Engineer: The target is the CRISPR-associated endonuclease Cas2: MSFIIIFDIPRNLSLVALRVNRTLKRIGANKIQHSAWRCKDLNALISIANFIKQHGGKASILEEKFVF
The starting design is an antibody Fv: VH: QITLKESGPTLVKPTQTLTLTCTFSGFSLSTFLIELSWIRQPPGKALEWLALIFNTGIKNNNPSLKSRLTVTKDTSKNQVVLTMTNMDPVDTATYYCARGTMLFEDEYWGQGTLVTVSS VL: DIQMTQSPSSLSTSVGDRVTITCRASQGIDFNLAWYQQKPGKAPKLLIYEASTLASGVASRFSGSGSGTDFTFTISSLQPEDVATYFCQQDDTKPTTFGQGTKLEIK

Computed backbone of the complex, before any changes:
């Protein structure tokens, strides 16, 4: 089962964006498109989403289900 | 205050298995995404990354040593354990454990422990 | 594996001088480059991560720049306590790899 994190990090928080992007890469998440990544490790994604929200960004985690 | 400390034997004979324990304090494996790594440095040489483990259970070993390395964690004891099989004199090095800079700004290293592999 | 090549291998200069050390990656590593200071018998100390970001508590005379394959570490005015070995680390691609180091001494 895979999950998708989507997020919006304001441009003035560039260090937060860099840390998030690096962390997603290090946990083995797959980039789908800008600010959207797929990962099987829900707990890691929750930690990242909380970090984003604590620093002034927005984040959501979705369960991936292919319908086509 | 965040601290990490490596413990284990300082002298190992060739072919033996090395087990090193990293004991840490000032943070927990249960609340945030944490990466802990093992790194070694032969005397006078460059650092070599050995392995990492996330508190979520994801692991990675250096491919050049992959079959020799096992990394495990014990959340309740605040410990991460490295096991390295078939030790050889070329494995003589100072072994460090470290907490990476992922979501945190700071990186923390233990003081290191010198392991000598000799007959 | 990504090879990290540092230059120079050693450097001897005077207090107050500007010091420049370079690091080249064998393939692109984006911004995923760190700089460390290591004194004999001690663990490495992270100075700079993500190519240019100072680690907490690190003096402002230290700086880093670059992206892709070519990176530069600078000490704007060398101090006596900066005598150490400095090395880079790429953390873009596993296994993370380190440069061989630059030994910095004072004349």
């Amino acid at each position: 089962m895979s999950f998708i994190i989507i997020f919006d990090i304001p441009r003035n928080l560039s260090l937060v964006a860099l840390r998030v992007n690096r962390t997603l890469k290090r946990i083995g998440a797959n980039k789908i498109q800008h600010s959207a990544w797929r990962c099987k490790d829900l707990n890691a994604l929750i930690s990242i989403a909380n970090f984003i929200k604590q620093h002034g960004g927005k984040a959501s985690i979705l369960e991936e289900k292919f319908v086509f | 205050q965040i601290t990490l400390k490596e413990s284990g034997p300082t002298l190992v004979k060739p072919t033996q298995t090395l087990t090193l324990t990293c004991t840490f304090s000032g943070f927990s494996l249960s609340t945030f995404l944490i990466e802990l790594s093992w790194i070694r440095q032969p005397p006078g040489k460059a650092l070599e990354w050995l392995a990492l483990i996330f508190n979520t259970g994801i692991k990675n070993n250096n491919p050049s040593l992959k079959s020799r390395l096992t990394v495990t964690k014990d959340t309740s004891k605040n410990q991460v354990v490295l096991t390295m099989t078939n030790m050889d004199p070329v494995d003589t090095a100072t072994y460090y454990c470290a907490r990476g800079t992922m979501l945190f700004e700071d990186e923390y290293w233990g003081q290191g422990t010198l392991v000598t592999v000799s007959s | 594996d990504i090879q990290m090549t540092q230059s120079p291998s050693s450097l001897s200069t005077s207090v107050g001088d500007r010091v420049t050390i370079t690091c080249r990656a064998s393939q692109g590593i984006d911004f995923n480059l760190a700089w460390y200071q290591q004194k004999p018998g001690k663990a490495p100390k992270l100075l700079i991560y993500e190519a240019s970001t100072l680690a907490s508590g690190v003096a402002s005379r230290f700086s880093g720049s670059g992206s892709g394959t070519d990176f530069t570490f600078t000490i704007s005015s060398l101090q006596p306590e900066d005598v150490a070995t400095y090395f880079c680390q790429q953390d873009d691609t596993k296994p993370t790899t380190f440069g061989q180091g630059t030994k910095l001494e004072i004349k």
How does it sit?

Analyst: All structures and outcomes here are computed by a model rather than measured. Numbering is sequential along each chain, and antibody residues carry HC or LC for heavy or light chain, while unprefixed residues are the target's.

The Fv covers a mostly helical surface. HC Glu35 and LC Asp91 form salt bridges with Arg26, LC Glu50 with Arg22, and LC Asp92 with Lys25. CDR-H3 lies across Arg19, Thr23, Ile48 and Phe51, while CDR-H2 reaches Ile27, Asp41 and Ala44.

Engineer: In CDR-H3, HC Leu103 rests against Thr23, Ile48 and Phe51. What does HC Leu103Glu do?

Analyst: It is predicted to be advantageous and becomes the working design. The glutamate keeps contact with Phe51 and hydrogen-bonds to His55, while its backbone bonds to Arg19. Elsewhere, HC Asn60 gains a bond to the Arg26 backbone. A side chain with a polar end may suit the edge of this hydrophobic patch better than leucine does.

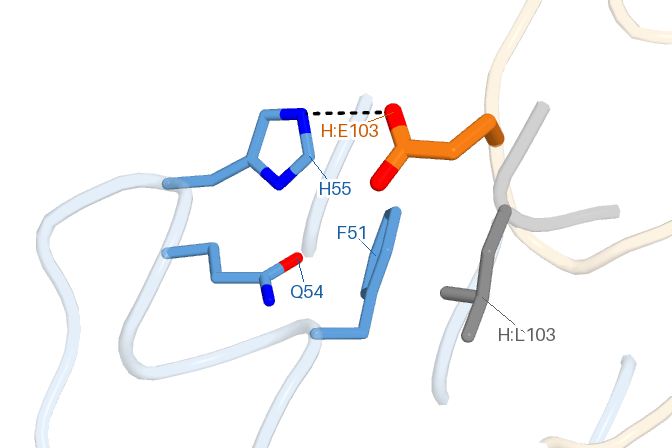
HC Leu103Glu near Phe51, Gln54 and His55, with the old binder laid onto the new pose, the old side chain gray, the new orange and target residues blue. Only one of the repeated predictions is pictured each time, with dashes for its possible hydrogen bonds; the text goes by what most predictions agree on, which may be fewer bonds.

Engineer: What about HC Phe104Pro + LC Phe31Leu? The HC phenylalanine touches Leu15, Val16, Arg19 and Phe51, and the LC one, in CDR-L1, touches Leu18.

Analyst: This candidate scores far above the working design, and both replacements are carried forward. The proline lies against Arg19, and the leucine only grazes Leu15 and Leu18. HC Glu103 trades its backbone bond to Arg19 for a salt bridge. Removing bulky rings may let the loops settle better, though neither replacement can be credited alone.

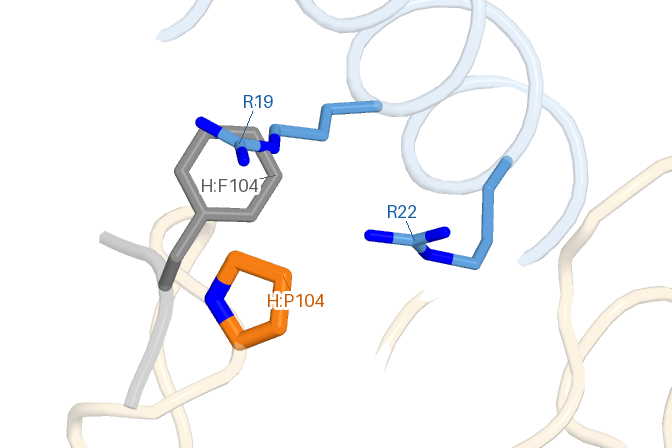
HC Phe104Pro beside Arg19 and Arg22, with the old binder laid onto the new pose.

Engineer: LC Asn32 touches Leu18 and hydrogen-bonds to Arg22. In CDR-L3, LC Asp92 holds Lys25 by a salt bridge and a backbone bond. How does LC Asn32Gly + LC Asp92Thr fare?

Analyst: The pair is predicted to be damaging and is dropped. Both new residues merely brush Leu18, and LC Asp30 and LC Glu50 lose contact with it. The cost probably reflects lost polar bonds and looser packing along this helix.

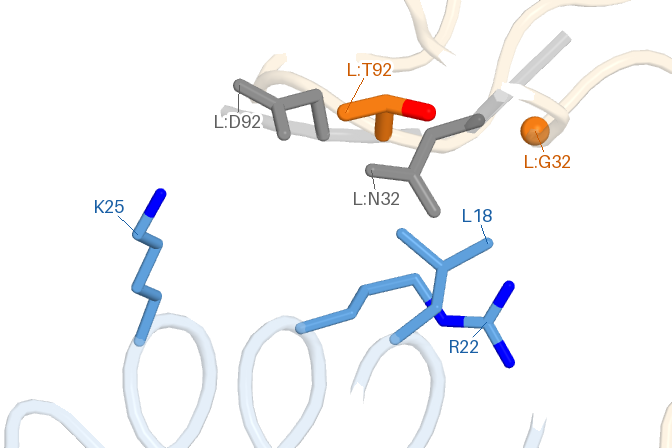
LC Asn32Gly + LC Asp92Thr with Leu18, Arg22 and Lys25.

Engineer: Framework residue LC Tyr49 only just reaches Arg19. What happens with LC Tyr49Trp?

Analyst: It scores below the working design, so tyrosine stays. The larger ring makes the same marginal contact, and the contacts do not explain the decline.

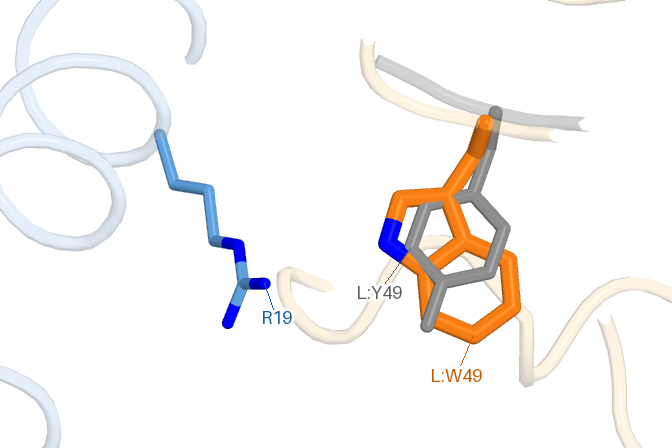
LC Tyr49Trp next to Arg19.

Engineer: HC Met102, in CDR-H3, now sits among Val20, Thr23, Ile48 and Phe51. And HC Met102Glu?

Analyst: That is predicted to be severely damaging, and methionine is kept. Glutamate hydrogen-bonds to Ser47 and still meets Phe51, but gives up the other packing. The new bond probably cannot repay the cost of stripping water from a charge in this largely nonpolar pocket.

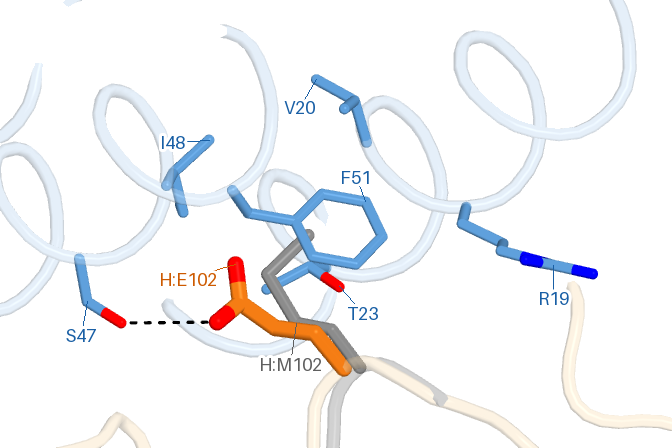
HC Met102Glu among Val20, Thr23, Ser47, Ile48 and Phe51.

Engineer: HC Glu103 engages Arg19, Phe51 and His55. What comes of shortening it with HC Glu103Asp?

Analyst: The replacement is predicted to be tolerated, with no gain, so glutamate stays. Aspartate retains only a glancing contact with Arg19, which suggests that the glutamate's particular bonds are dispensable.

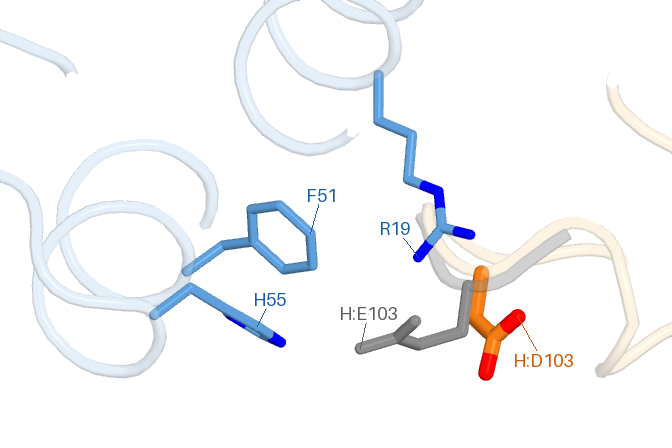
HC Glu103Asp with Arg19, Phe51 and His55.

Engineer: How about HC Met102Phe + LC Asp92Tyr, changing the methionine in the Val20 pocket and the aspartate paired with Lys25?

Analyst: This candidate scores far below the working design and is set aside. Phenylalanine meets Thr23, Ser47, Ile48 and Phe51 but misses Val20, and HC Glu103 loses Phe51 and His55. Tyrosine keeps only the backbone bond to Lys25. A rigid ring may fit the pocket less well than flexible methionine, but the two effects are not separated.

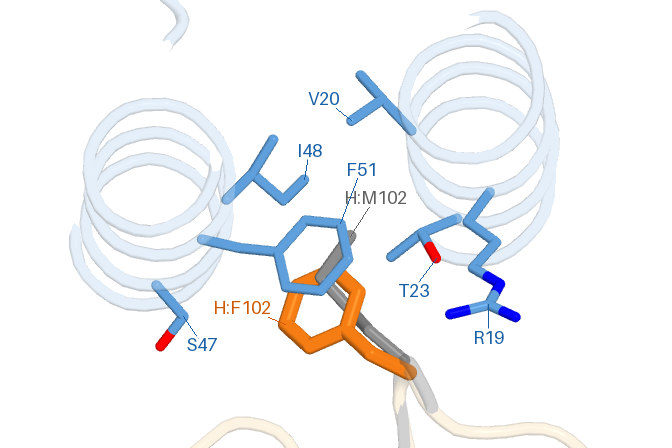
HC Met102Phe among Val20, Thr23, Ser47, Ile48 and Phe51.

Engineer: What if that Lys25 partner changes alone, as LC Asp92Gln?

Analyst: It scores about level and is not adopted. Glutamine leaves Lys25 and skims Arg22, while HC Leu52 and the LC Asp91 backbone gain contacts with Arg26. Either those compensate or the Lys25 salt bridge contributes little.

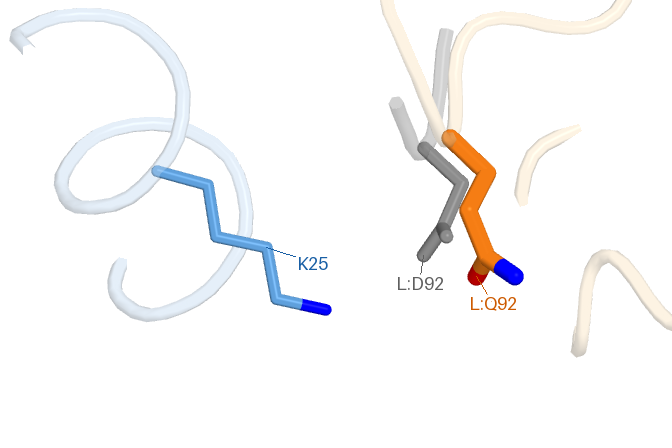
LC Asp92Gln beside Lys25.

Engineer: Its neighbor LC Asp91 forms salt bridges with Arg22 and Arg26. How does LC Asp91Met compare?

Analyst: It is predicted to be tolerated, leaving the working design unchanged. Methionine lies along Arg22 with neither salt bridge. Charge pairs compete with water, so their net value here may be small.

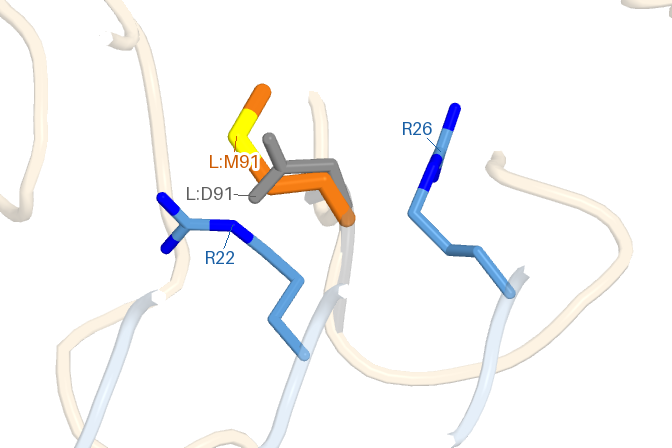
LC Asp91Met with Arg22 and Arg26.

Engineer: In CDR-H1, HC Glu35 also pairs with Arg26. What does HC Glu35Gln give?

Analyst: The prediction is essentially unchanged, and glutamate remains. Glutamine hydrogen-bonds to Arg26 and rests against it, and HC Leu52 gains contact there too. A neutral polar partner apparently serves about as well.

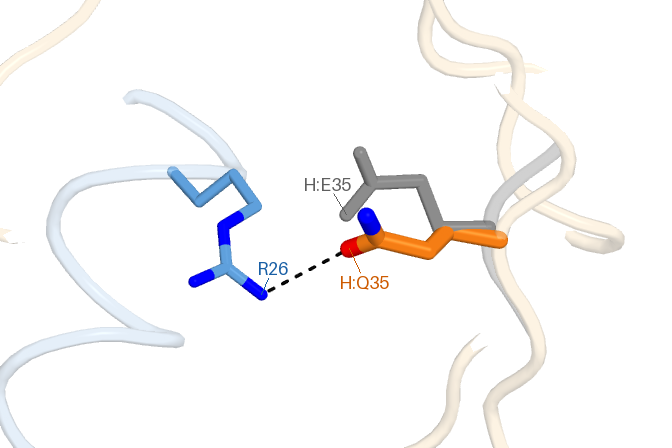
HC Glu35Gln beside Arg26.

Engineer: LC Asp30, in CDR-L1, leans on Leu18. What about LC Asp30Met?

Analyst: It scores on a par with the working design and is not kept. Methionine touches the same leucine and finds no new partner, so extra hydrophobicity seems to add little here.

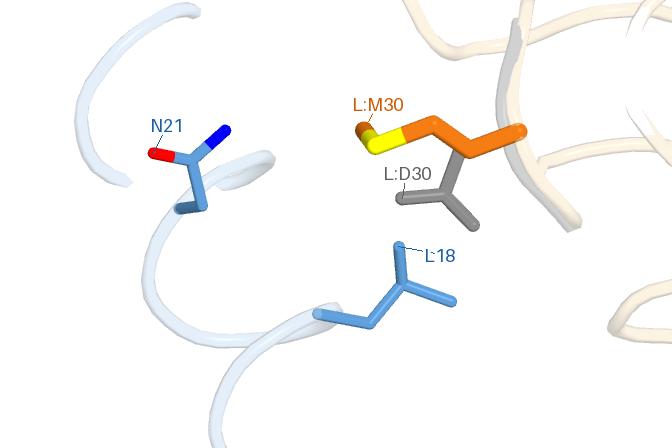
LC Asp30Met near Leu18 and Asn21.

Engineer: LC Pro95, in CDR-L3, has no consistent contact with the target. What does LC Pro95Thr do?

Analyst: It is predicted to be advantageous and joins the working design. The backbones of LC Thr95 and LC Asp91 now hydrogen-bond to Arg26. LC Leu31 settles against Leu18, and LC Asn32 swaps its bond to Arg22 for packing. Removing proline's ring plausibly frees the loop to turn its backbone toward Arg26.

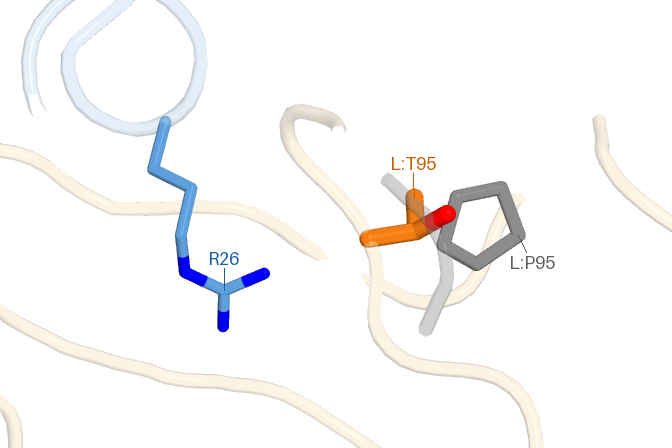
LC Pro95Thr near Arg26.

Engineer: HC Leu33, in CDR-H1, touches Ala44, and the LC Thr93 backbone bonds to Arg26. How does HC Leu33Ile + LC Thr93Tyr do?

Analyst: It scores below the working design, and neither replacement is retained. Isoleucine adds Thr23, Ser47 and Ile48, while tyrosine adds Lys25 and preserves the backbone bond. The contacts do not account for the loss, and touching more residues need not mean fitting better.

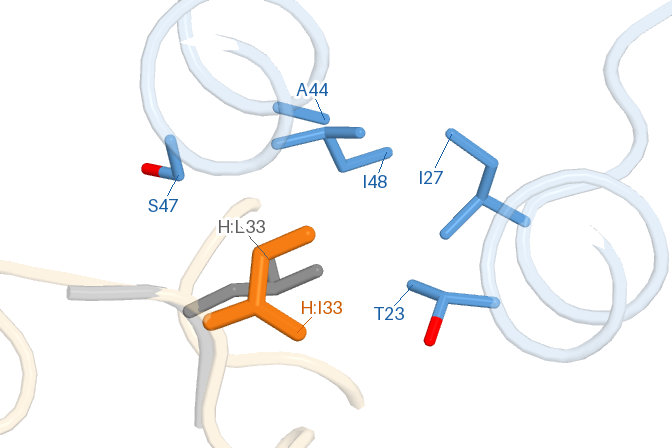
HC Leu33Ile among Thr23, Ile27, Ala44, Ser47 and Ile48.

Engineer: LC Asp91 now meets Arg26 through its backbone. What is the effect of LC Asp91Ala?

Analyst: It scores about the same, and aspartate stays. The alanine backbone bonds to both Arg22 and Arg26. As with methionine at this position, the acidic side chain appears unnecessary.

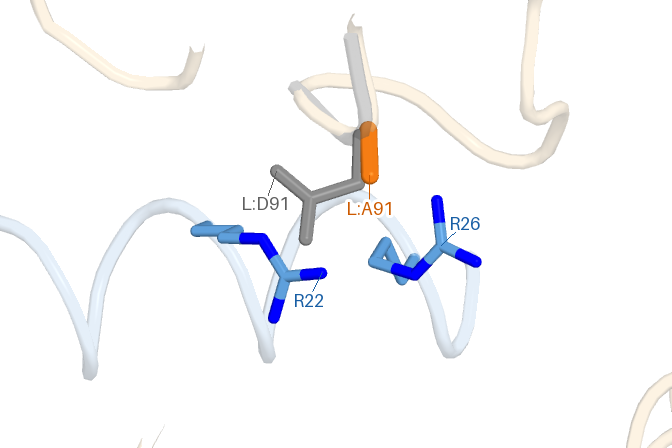
LC Asp91Ala with Arg22 and Arg26.

Engineer: In CDR-H2, HC Leu52 grazes Arg26 and HC Asn60 bonds to that arginine's backbone. And HC Leu52Trp + HC Asn60Ser?

Analyst: The combination is predicted to be damaging and is left out. Tryptophan lies against Arg26, but the shorter serine makes no lasting contact. The lost bond, the added bulk or both could be responsible.

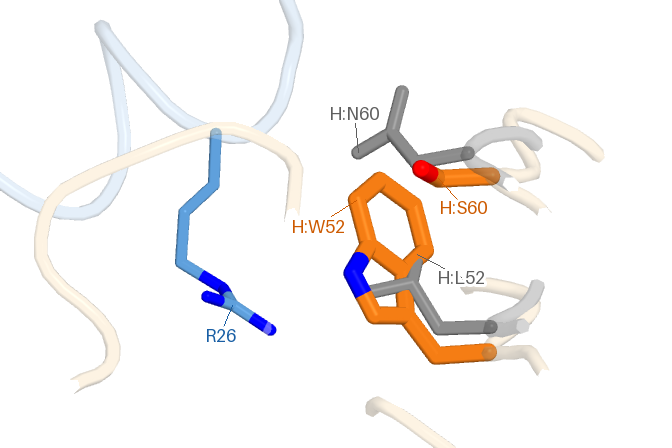
HC Leu52Trp + HC Asn60Ser around Arg26.

Engineer: HC Glu103 still bridges to Arg19, touches Phe51 and bonds to His55. What happens with HC Glu103Tyr?

Analyst: It is predicted to be tolerated but no better, so glutamate stays. Tyrosine loses the salt bridge, rests against Phe51 and His55, and hydrogen-bonds to the histidine. Together with the aspartate result, this suggests that the position accepts varied side chains with polar ends.

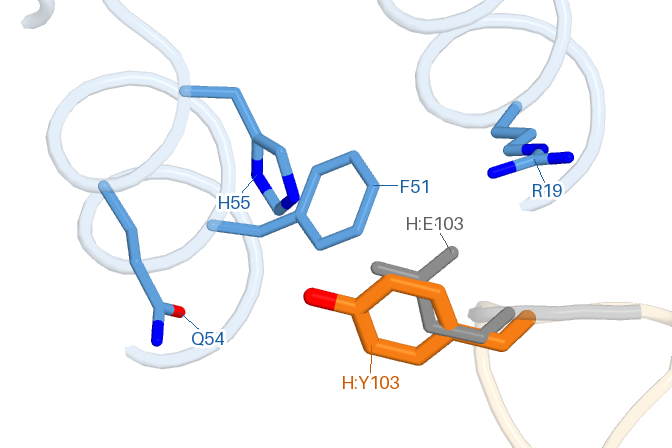
HC Glu103Tyr with Arg19, Phe51, Gln54 and His55.

Engineer: HC Met102 fills its pocket and makes a backbone bond to Arg22, while LC Thr96, in CDR-L3, hydrogen-bonds to Arg26. How does HC Met102Gln + LC Thr96Gln turn out?

Analyst: This candidate scores below the working design and is dropped. HC Gln102 keeps Thr23, Ile48 and Phe51 and bonds to the Ser47 backbone, but loses Val20 and Arg22. LC Gln96 hardly reaches Arg26, and the CDR-L3 backbone bonds to that arginine disappear, although LC Asp91 regains its salt bridge. Either a polar group in the pocket or the disrupted bonding around Arg26 could explain the loss.

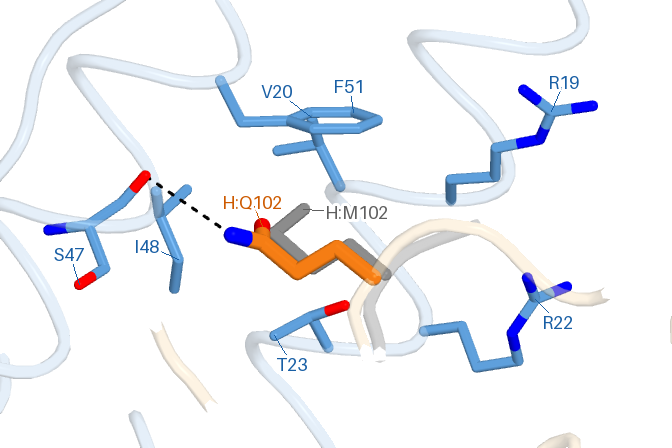
HC Met102Gln among Val20, Arg22, Thr23, Ser47, Ile48 and Phe51.

Engineer: LC Asp92 still has its salt bridge to Lys25. What about LC Asp92Asn?

Analyst: It is predicted to be tolerated, without improvement, and aspartate is kept. Asparagine hydrogen-bonds to Lys25 instead. Like the glutamine result, this suggests that the charge is optional.

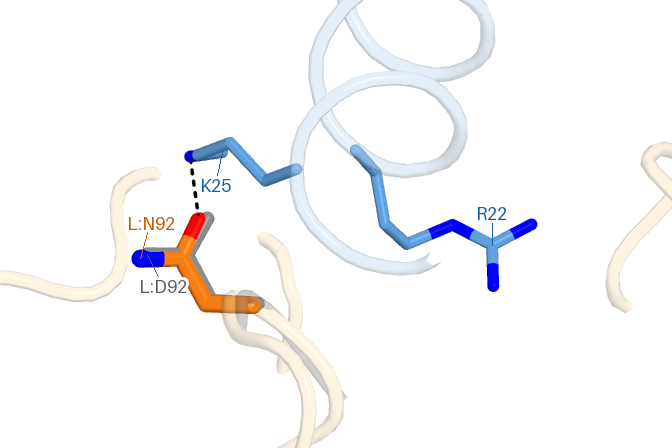
LC Asp92Asn near Arg22 and Lys25.

Engineer: Which design comes out best overall?

Analyst: The one carrying HC Leu103Glu + HC Phe104Pro + LC Phe31Leu + LC Pro95Thr. It scores far above the start, and its interface is predicted with confidence. Its sequence is: VH: QITLKESGPTLVKPTQTLTLTCTFSGFSLSTFLIELSWIRQPPGKALEWLALIFNTGIKNNNPSLKSRLTVTKDTSKNQVVLTMTNMDPVDTATYYCARGTMEPEDEYWGQGTLVTVSS VL: DIQMTQSPSSLSTSVGDRVTITCRASQGIDLNLAWYQQKPGKAPKLLIYEASTLASGVASRFSGSGSGTDFTFTISSLQPEDVATYFCQQDDTKTTTFGQGTKLEIK

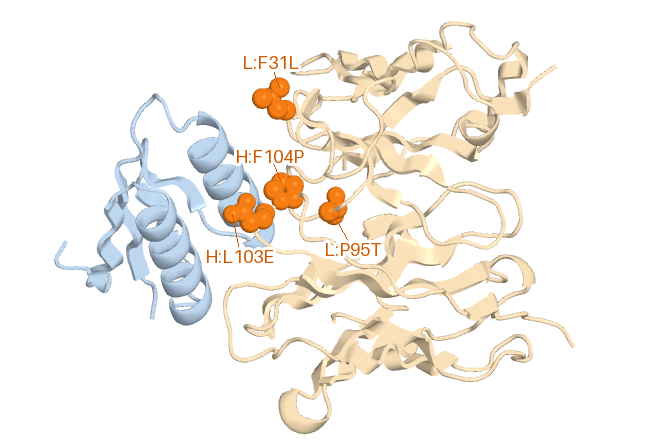
The whole final complex, with Cas2 pale blue, the Fv pale orange and the side chains that differ from the start as orange spheres.

Engineer: What does this target want from a binder?

Analyst: The predictions favor a flexible, nonpolar side chain, HC Met102, in the pocket formed by Val20, Thr23, Ile48 and Phe51. Beside it, HC position 103 suits a polar end, with glutamate, aspartate and tyrosine about equal. HC Pro104 and LC Leu31, taken together, are favored over phenylalanines along Arg19 and Leu18.

Arg26 appears to be the polar anchor, met by the CDR-L3 backbone, LC Thr96, HC Glu35 and HC Asn60, with threonine favored over proline at LC position 95. Individual charges seem to matter less, since HC Glu35, LC Asp91 and LC Asp92 each accept a neutral replacement.

The clearest things to avoid are an acid at HC position 102 and tryptophan at LC position 49. Paired replacements also argue, less directly, against a ring or an amide in the methionine's pocket, trimming LC Asn32 or HC Asn60, and adding bulk around Arg26.